# Lecture Notes: Designing a Minibinder Against Shikimate Kinase

The target is shikimate kinase from a Phycisphaerae bacterium.

Target sequence: MMNIVLTGYRCTGKTTVGRILSEKLGWPLVDTDALVQERAGKSIDGIVAAGGWEAFRDAESAVVRDVSAGSGQVISAGGGAILREENRRAMKSGGKVILLRADAETIWARMQGDAHTGAQRPDLTDKGGLAEIQGLLAERRPLYEKAADLAISSDRYGPDEVACRILTWLKVHDLV

Starting binder sequence: MLSLAEIMERFEEEAEEMIKSNASEEEFEAILREAVREYRSNPNPDDEDRELFEEFLEYFIEQFFKALRREKRRRQ

Predicted structure:
């Protein structure tokens, strides 16, 4: 029995799809960002304020290593977990990595809290937000894609269908 | 042992028929699972063959759920 690891940038639906998969499989859902915060006893912002991004990435790697050693879990990996090779290796050796793709415009709209209302445009004074997301996605895309065993668009289908397609893929491979 | 092309050609017809006939999810899964098992009987597939076979699987899974959406709309 293995793990199912959901990867992708923030606001691509990892937690929602992960919850549905967790319910359908009867497997616990593990959120790496939540576990990092639980272990530290403080928010990610607090961890970063105290020790910088390096401290957060070290804590994240420890969580990824520990959870990847388990089995029968749906793991929602933090958006930056794929940045370190040791994390990619741990996730792939412990299970199957499922990338949830969404375009930058969709991610931006969801971050602004208007995902299902169809935010018509970014605030002109906040053009740096969309451009920043576009830059981060372009930088990280090779790592996300190379690590993935399956990649699926989460911005063209409802979360129930995304979860069902992932589950079908797992079943046809005799993984579940 | 079938070649990759023979596996894909054989199971393409079966997958298309399952989709056209509104086969159950279990019946559809069984056909594709058999295709995966035939593919795995290949002792040393290269990376290109692996990518092509995964594209085949992903395509038919997508078509199956597309057909389920059409059937759901028809019943409403």
């Amino acid at each position: 029995m293995m793990n199912i690891v959901l990867t992708g940038y923030r606001c691509t639906g990892k937690t929602t799809v992960g919850r549905i998969l967790s319910e359908k499989l009867g497997w616990p859902l593990v959120d790496t960002d939540a576990l990092v915060q639980e272990r530290a006893g403080k928010s990610i912002d607090g961890i970063v304020a105290a020790g910088g991004w390096e401290a957060f990435r070290d804590a994240e790697s420890a969580v990824v290593r520990d959870v990847s050693a388990g089995s029968g879990q749906v793991i929602s990996a933090g958006g930056g977990a794929i940045l370190r090779e040791e994390n990619r290796r741990a996730m792939k050796s412990g299970g199957k990595v499922i990338l949830l793709r969404a375009d930058a415009e969709t991610i931006w709209a969801r971050m602004q809290g208007d995902a299902h209302t169809g935010a018509q445009r970014p605030d002109l004074t906040d053009k740096g937000g969309l451009a920043e997301i576009q830059g981060l996605l372009a930088e990280r895309r090779p790592l996300y894609e190379k690590a993935a065993d399956l990649a699926i668009s989460s911005d063209r289908y409802g979360p129930d269908e995304v979860a069902c397609r992932i589950l079908t893929w797992l079943k046809v491979h005799d993984l579940v | 042992m079938l070649s990759l092309a023979e596996i894909m050609e054989r199971f393409e017809e079966e997958a298309e028929e399952m989709i056209k006939s509104n086969a159950s999810e279990e019946e559809f899964e069984a056909i594709l699972r058999e295709a995966v098992r035939e593919y795995r009987s290949n002792p040393n597939p290269d990376d290109e063959d692996r990518e092509l076979f995964e594209e085949f699987l992903e395509y038919f899974i997508e078509q199956f759920f597309k057909a389920l959406r059409r059937e759901k709309r028809r019943r409403q």

Every structure, contact and binding effect described here was computed, not measured, and would need to be confirmed by experiment.

1. The first template was the starting design, and the first variant carried Phe65→Met, on the binder's helix 3. It was predicted to bind much more weakly, so the template stayed unchanged. In the template, Phe65 lay against the target's Glu161, Cys164 and Arg165. With Met65, the model no longer gave a dependable placement at this site, so no new contacts can be read from it. Methionine is nonpolar too but has no aromatic ring, which may be part of what was missed.

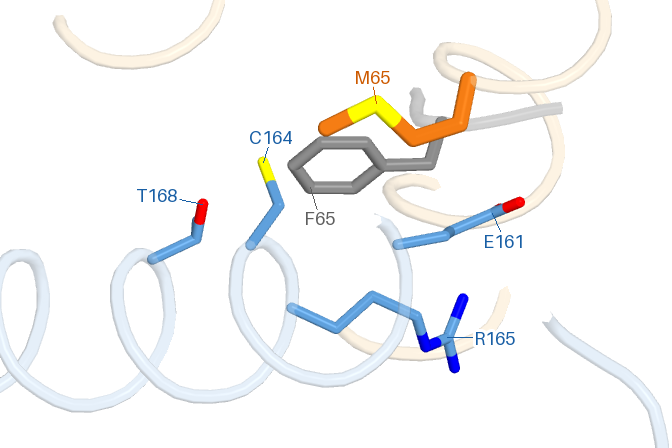
Phe65→Met with target residues Glu161, Cys164, Arg165 and Thr168; the old side chain is gray, the new one orange and the target's residues blue. Each close-up shows one of several predicted models, with close polar atoms joined by dashes; the discussion ignores those that don't recur across predictions.

2. The next variant carried Ser24→Thr, in a loop of the binder. Its predicted binding was essentially unchanged, and the template was kept. Neither the serine nor the threonine had a lasting contact with the target. The mutation adds only a methyl group and keeps the hydroxyl, so a small effect away from the interface is unsurprising.

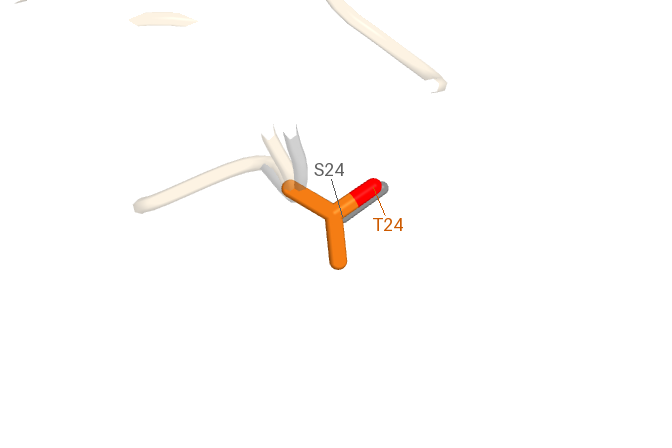
Ser24→Thr, with no target residue close enough to be drawn.

3. Here the mutation was Arg69→Ala, on helix 3. The variant was predicted to bind more tightly and became the new template. Arg69 had touched the target's Tyr157 and Glu161 and formed a salt bridge with Glu161; Ala69 only grazed Glu161. On paper this is a loss of contacts, including a pairing of opposite charges, so the contacts do not explain the gain.

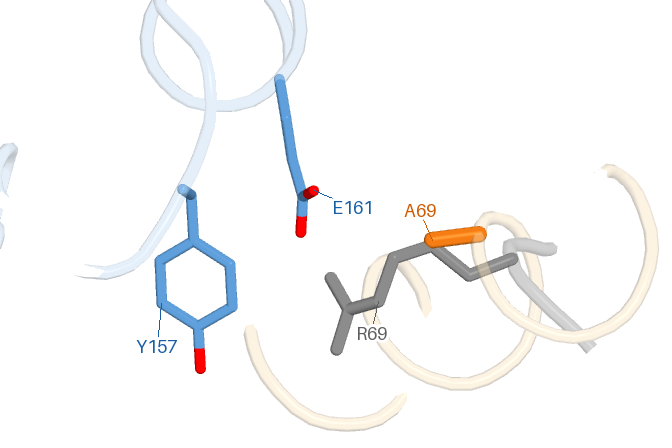
Arg69→Ala with target residues Tyr157 and Glu161.

4. Glu58→Gln, also on helix 3, was tried on the new template. It was neither superior nor inferior by the score, to any meaningful degree, and was not carried forward. Both side chains rested against the target's Leu150. Elsewhere, the binder's Arg40 gained a salt bridge with the target's Asp174. Glutamine removes the negative charge but stays polar and similar in size, which may be why so little changed.

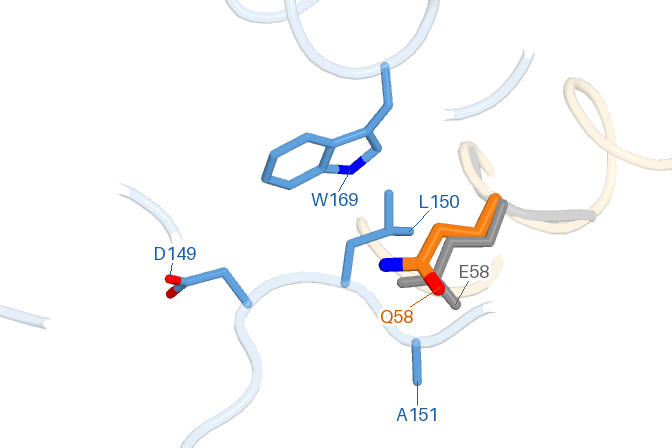
Glu58→Gln with target residues Asp149, Leu150, Ala151 and Trp169.

5. This variant carried Glu62→Ile, on helix 3. It was predicted to impair binding, and the template stood. Glu62 had hydrogen-bonded to the target's Tyr157 and lain against Arg165. Ile62 kept the contact with Arg165 but, being nonpolar, could not replace the hydrogen bond. The binder's Glu58 also lost its contact with the target's Leu150. The loss of a polar partner for Tyr157 probably contributed.

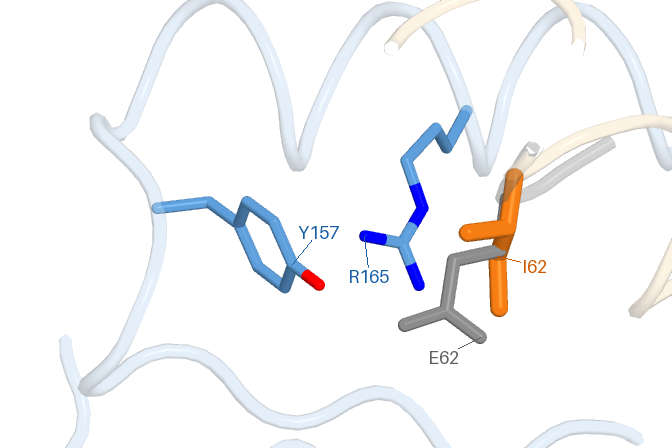
Glu62→Ile with target residues Tyr157 and Arg165.

6. Three helix 3 mutations were made together: Glu55→Val + Phe65→His + Lys66→Glu. The combination was predicted to destabilize the complex severely, so none of the three was kept. Position 55 had no lasting target contact before or after. Phe65 had touched the target's Glu161, Cys164, Arg165 and Thr168; His65 kept Cys164 and Arg165 and hydrogen-bonded to Thr168. Lys66 had rested against Tyr157, and Glu66 hydrogen-bonded to it. The binder's Glu62 also gained a salt bridge with Arg156. These contacts look reasonable and do not account for the result, nor can the blame be assigned to one mutation.

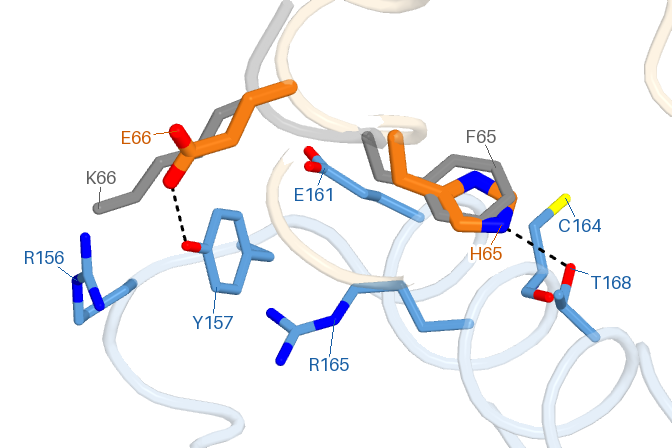
Phe65→His and Lys66→Glu with target residues Arg156, Tyr157, Glu161, Cys164, Arg165 and Thr168.

7. Glu54→Lys, near the start of helix 3, came next. It was inferior by the score, and the template was retained. Glu54 had hydrogen-bonded to the target's Trp169 and His173. Lys54 gave these up for a hydrogen bond to the backbone of Ala148 and contact with Asp149. The binder's Glu58 gained a hydrogen bond to the backbone of Ala151, and its Glu62 a salt bridge with Arg156. The mutation reverses the charge at position 54, and the new contacts apparently did not make up for the lost pair.

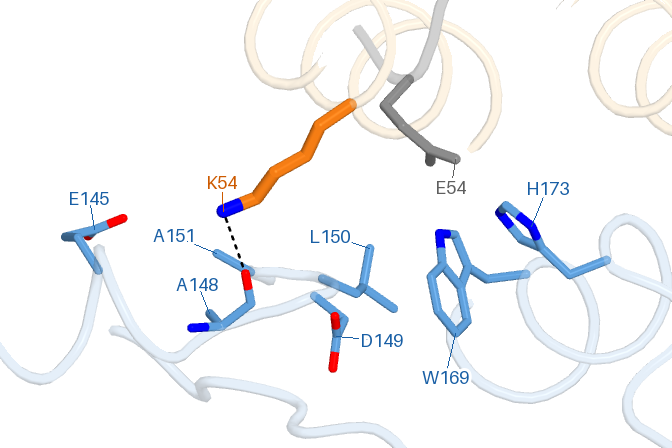
Glu54→Lys with target residues Glu145, Ala148, Asp149, Leu150, Ala151, Trp169 and His173.

8. Another helix 3 trio followed: Glu62→Asn + Phe65→His + Lys66→Glu. This variant was predicted to strengthen binding, and all three mutations entered the template. Asn62 exchanged a hydrogen bond to the target's Tyr157 for one to Arg165. His65 gave up Glu161, kept Cys164 and Arg165, and hydrogen-bonded to Thr168. Glu66 hydrogen-bonded to Tyr157 and formed a salt bridge with Arg156, a positively charged partner that Lys66 could not have paired with. That charge match may have helped, but the trio cannot be divided into separate contributions. It shares two mutations with variant 6, so the contrast lies in Glu55→Val, Glu62→Asn or both.

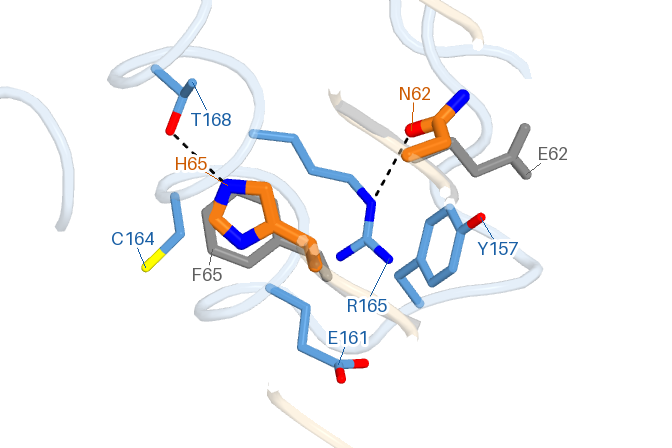
Phe65→His and Glu62→Asn with target residues Tyr157, Glu161, Cys164, Arg165 and Thr168.

9. His65→Tyr was then tested at the same helix 3 position. Predicted affinity held level, and His65 remained in the template. Both side chains touched the target's Cys164 and Arg165 and hydrogen-bonded to Thr168; Tyr65 also lay against Thr168. Both are aromatic and able to hydrogen-bond, which plausibly explains why they were interchangeable here.

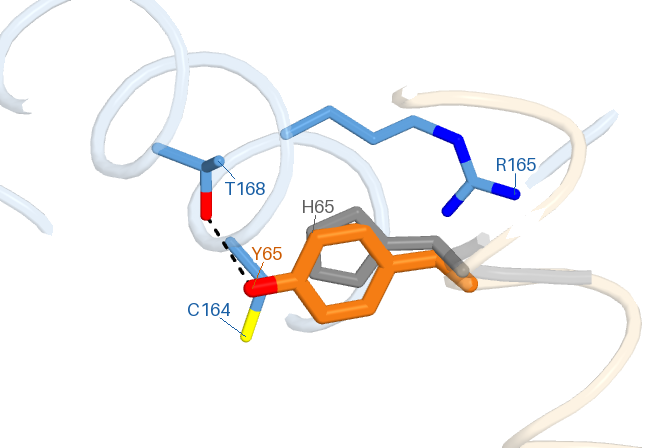
His65→Tyr with target residues Cys164, Arg165 and Thr168.

10. On helix 2, the mutation was Arg40→His. The variant was predicted to bind about as well as the template, which was left alone. Arg40 had hydrogen-bonded to the target's His173, both to its backbone and to its side chain, whereas His40 had no lasting target contact. Since losing these bonds cost almost nothing in the prediction, they probably contributed little.

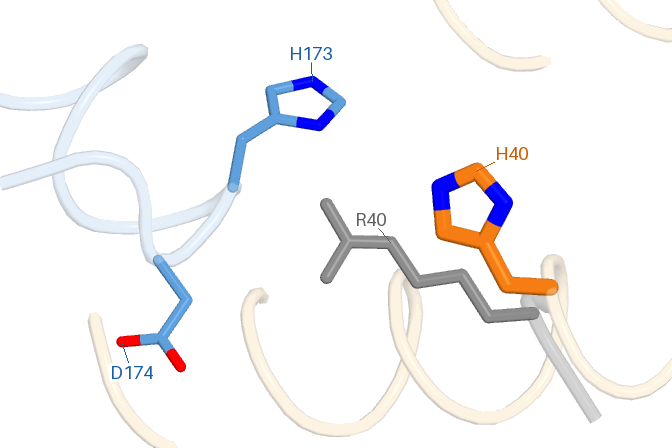
Arg40→His with target residues His173 and Asp174.

11. Leu57→Phe, on helix 3, was the next mutation. It was predicted to weaken binding greatly, and Leu57 was kept. The leucine had lain against the target's Val172 and His173. For Phe57 the model offered no trustworthy placement. Phenylalanine is also nonpolar but bulkier, so a limit on size at this position is a reasonable inference.

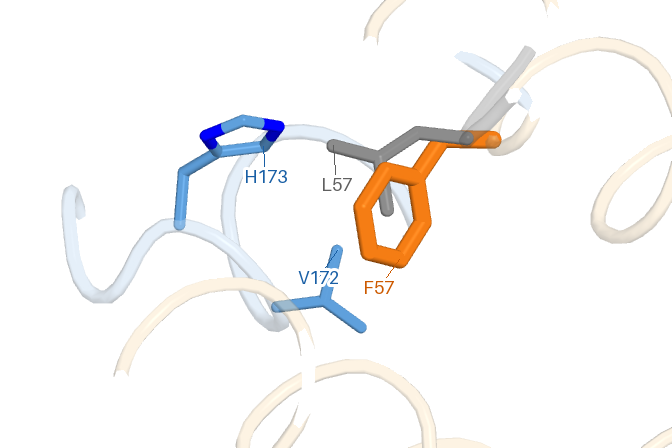
Leu57→Phe with target residues Val172 and His173.

12. Arg33→Lys, on helix 2, left the predicted binding where it was, and the template did not change. Arg33 had hydrogen-bonded to the backbone of the target's Lys171, touched Val172 and Asp174, and formed a salt bridge with Asp174. Lys33 kept only the contact with Val172. The positive charge was preserved, which may have softened the loss of the specific contacts.

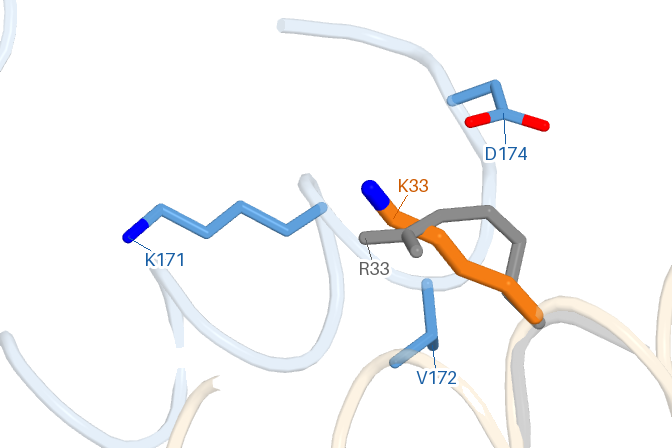
Arg33→Lys with target residues Lys171, Val172 and Asp174.

13. One variant combined Arg37→Gln, on helix 2, with two helix 3 changes: Arg37→Gln + Leu57→Asp + Ala69→Tyr. It was far inferior by the score and was dropped. In the template, Arg37 formed a salt bridge with the target's Asp174, Leu57 lay against Val172 and His173, and Ala69 grazed Glu161. None of the three replacements was placed reliably. Putting a charged aspartate where a nonpolar leucine had been may have hurt, but the variant does not isolate that change.

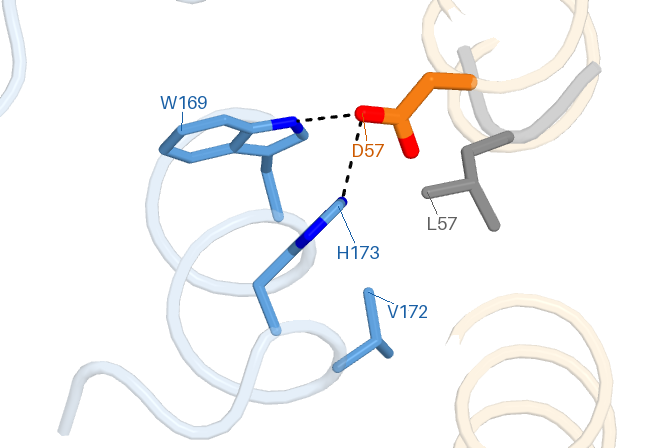
Leu57→Asp with target residues Trp169, Val172 and His173.

14. Glu66→Asp, on helix 3, was predicted neither to stabilize nor to destabilize the complex noticeably, and Glu66 stayed. Glu66 had a salt bridge with the target's Arg156 and a hydrogen bond to Tyr157. The shorter Asp66 formed a salt bridge with Arg165 instead. Both carry a negative charge, and this part of the target offers more than one arginine to pair with, which may explain the tolerance.

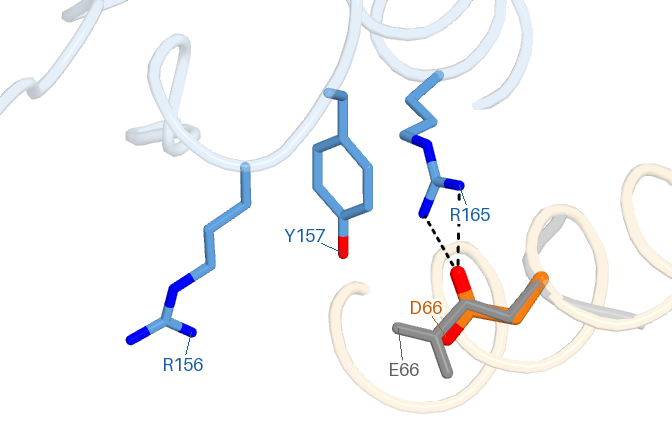
Glu66→Asp with target residues Arg156, Tyr157 and Arg165.

15. Position 58 on helix 3 was revisited with Glu58→Leu. This variant was predicted to improve binding and became the template. Glu58 had by then only a marginal contact with the target's Ala151, whereas Leu58 settled against Leu150. Pairing one nonpolar side chain with another is a likely source of the gain, and it fits the neutral result for the polar glutamine in variant 4.

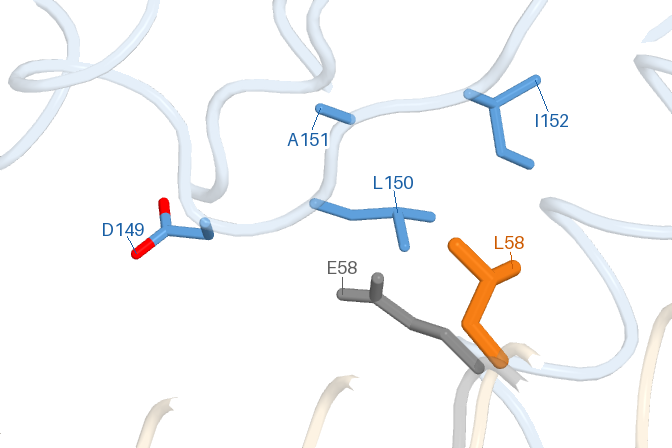
Glu58→Leu with target residues Asp149, Leu150, Ala151 and Ile152.

16. The last mutation was Glu29→Asn, on helix 2. It made no appreciable difference to predicted binding, so Glu29 was retained. Glu29 had touched the target's Lys171 and formed a salt bridge with it; Asn29, which is uncharged, rested against Val172 instead. The salt bridge therefore seems to have been worth little overall.

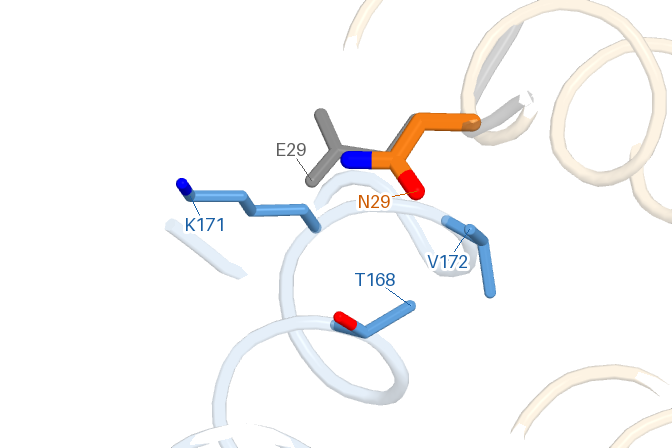
Glu29→Asn with target residues Thr168, Lys171 and Val172.

The best design was therefore the template from variant 15, carrying Glu58→Leu, Glu62→Asn, Phe65→His, Lys66→Glu and Arg69→Ala. It was predicted to bind far more tightly than the starting design.

Final binder sequence: MLSLAEIMERFEEEAEEMIKSNASEEEFEAILREAVREYRSNPNPDDEDRELFEEFLLYFINQFHEALAREKRRRQ

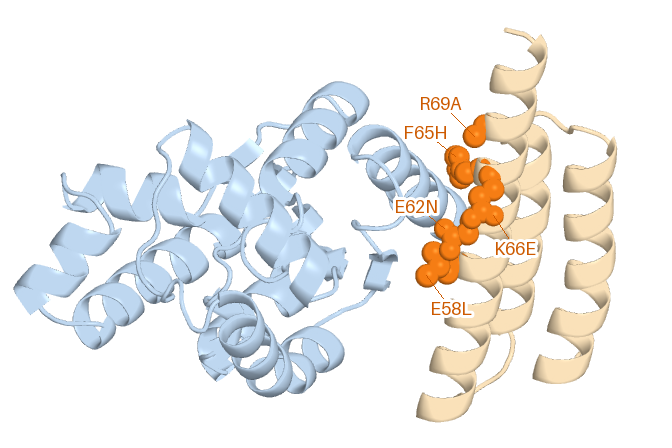
The whole final complex, with the target pale blue, the binder pale orange, and the side chains that differ from the start shown as orange spheres.

What does this target want from a binder? The predictions favor a helix 3 that carries most of the sensitivity. Position 57 favors leucine, which meets His173; phenylalanine was strongly disfavored, and aspartate appeared only in a failed combination. Position 58 favors a nonpolar side chain against Leu150. Position 54 favors glutamate, near Trp169 and His173, over lysine. Position 65 favors an aromatic side chain near Cys164, Arg165 and Thr168, with histidine and tyrosine equivalent and methionine best avoided. At 62, a polar residue looks preferable to isoleucine, and at 66 a negative charge suits the neighboring Arg156, Tyr157 and Arg165, though asparagine 62 and glutamate 66 were accepted only as part of a trio. Alanine was preferred to arginine at 69, for reasons the contacts do not show.

Helix 2 was more forgiving: single changes at 29, 33 and 40 were nearly neutral despite lost polar contacts. Leu32, Val36 and Ile61 also touch the target but were never varied, so their importance remains open. The broad caution is that a longer list of polar contacts did not reliably bring a better prediction.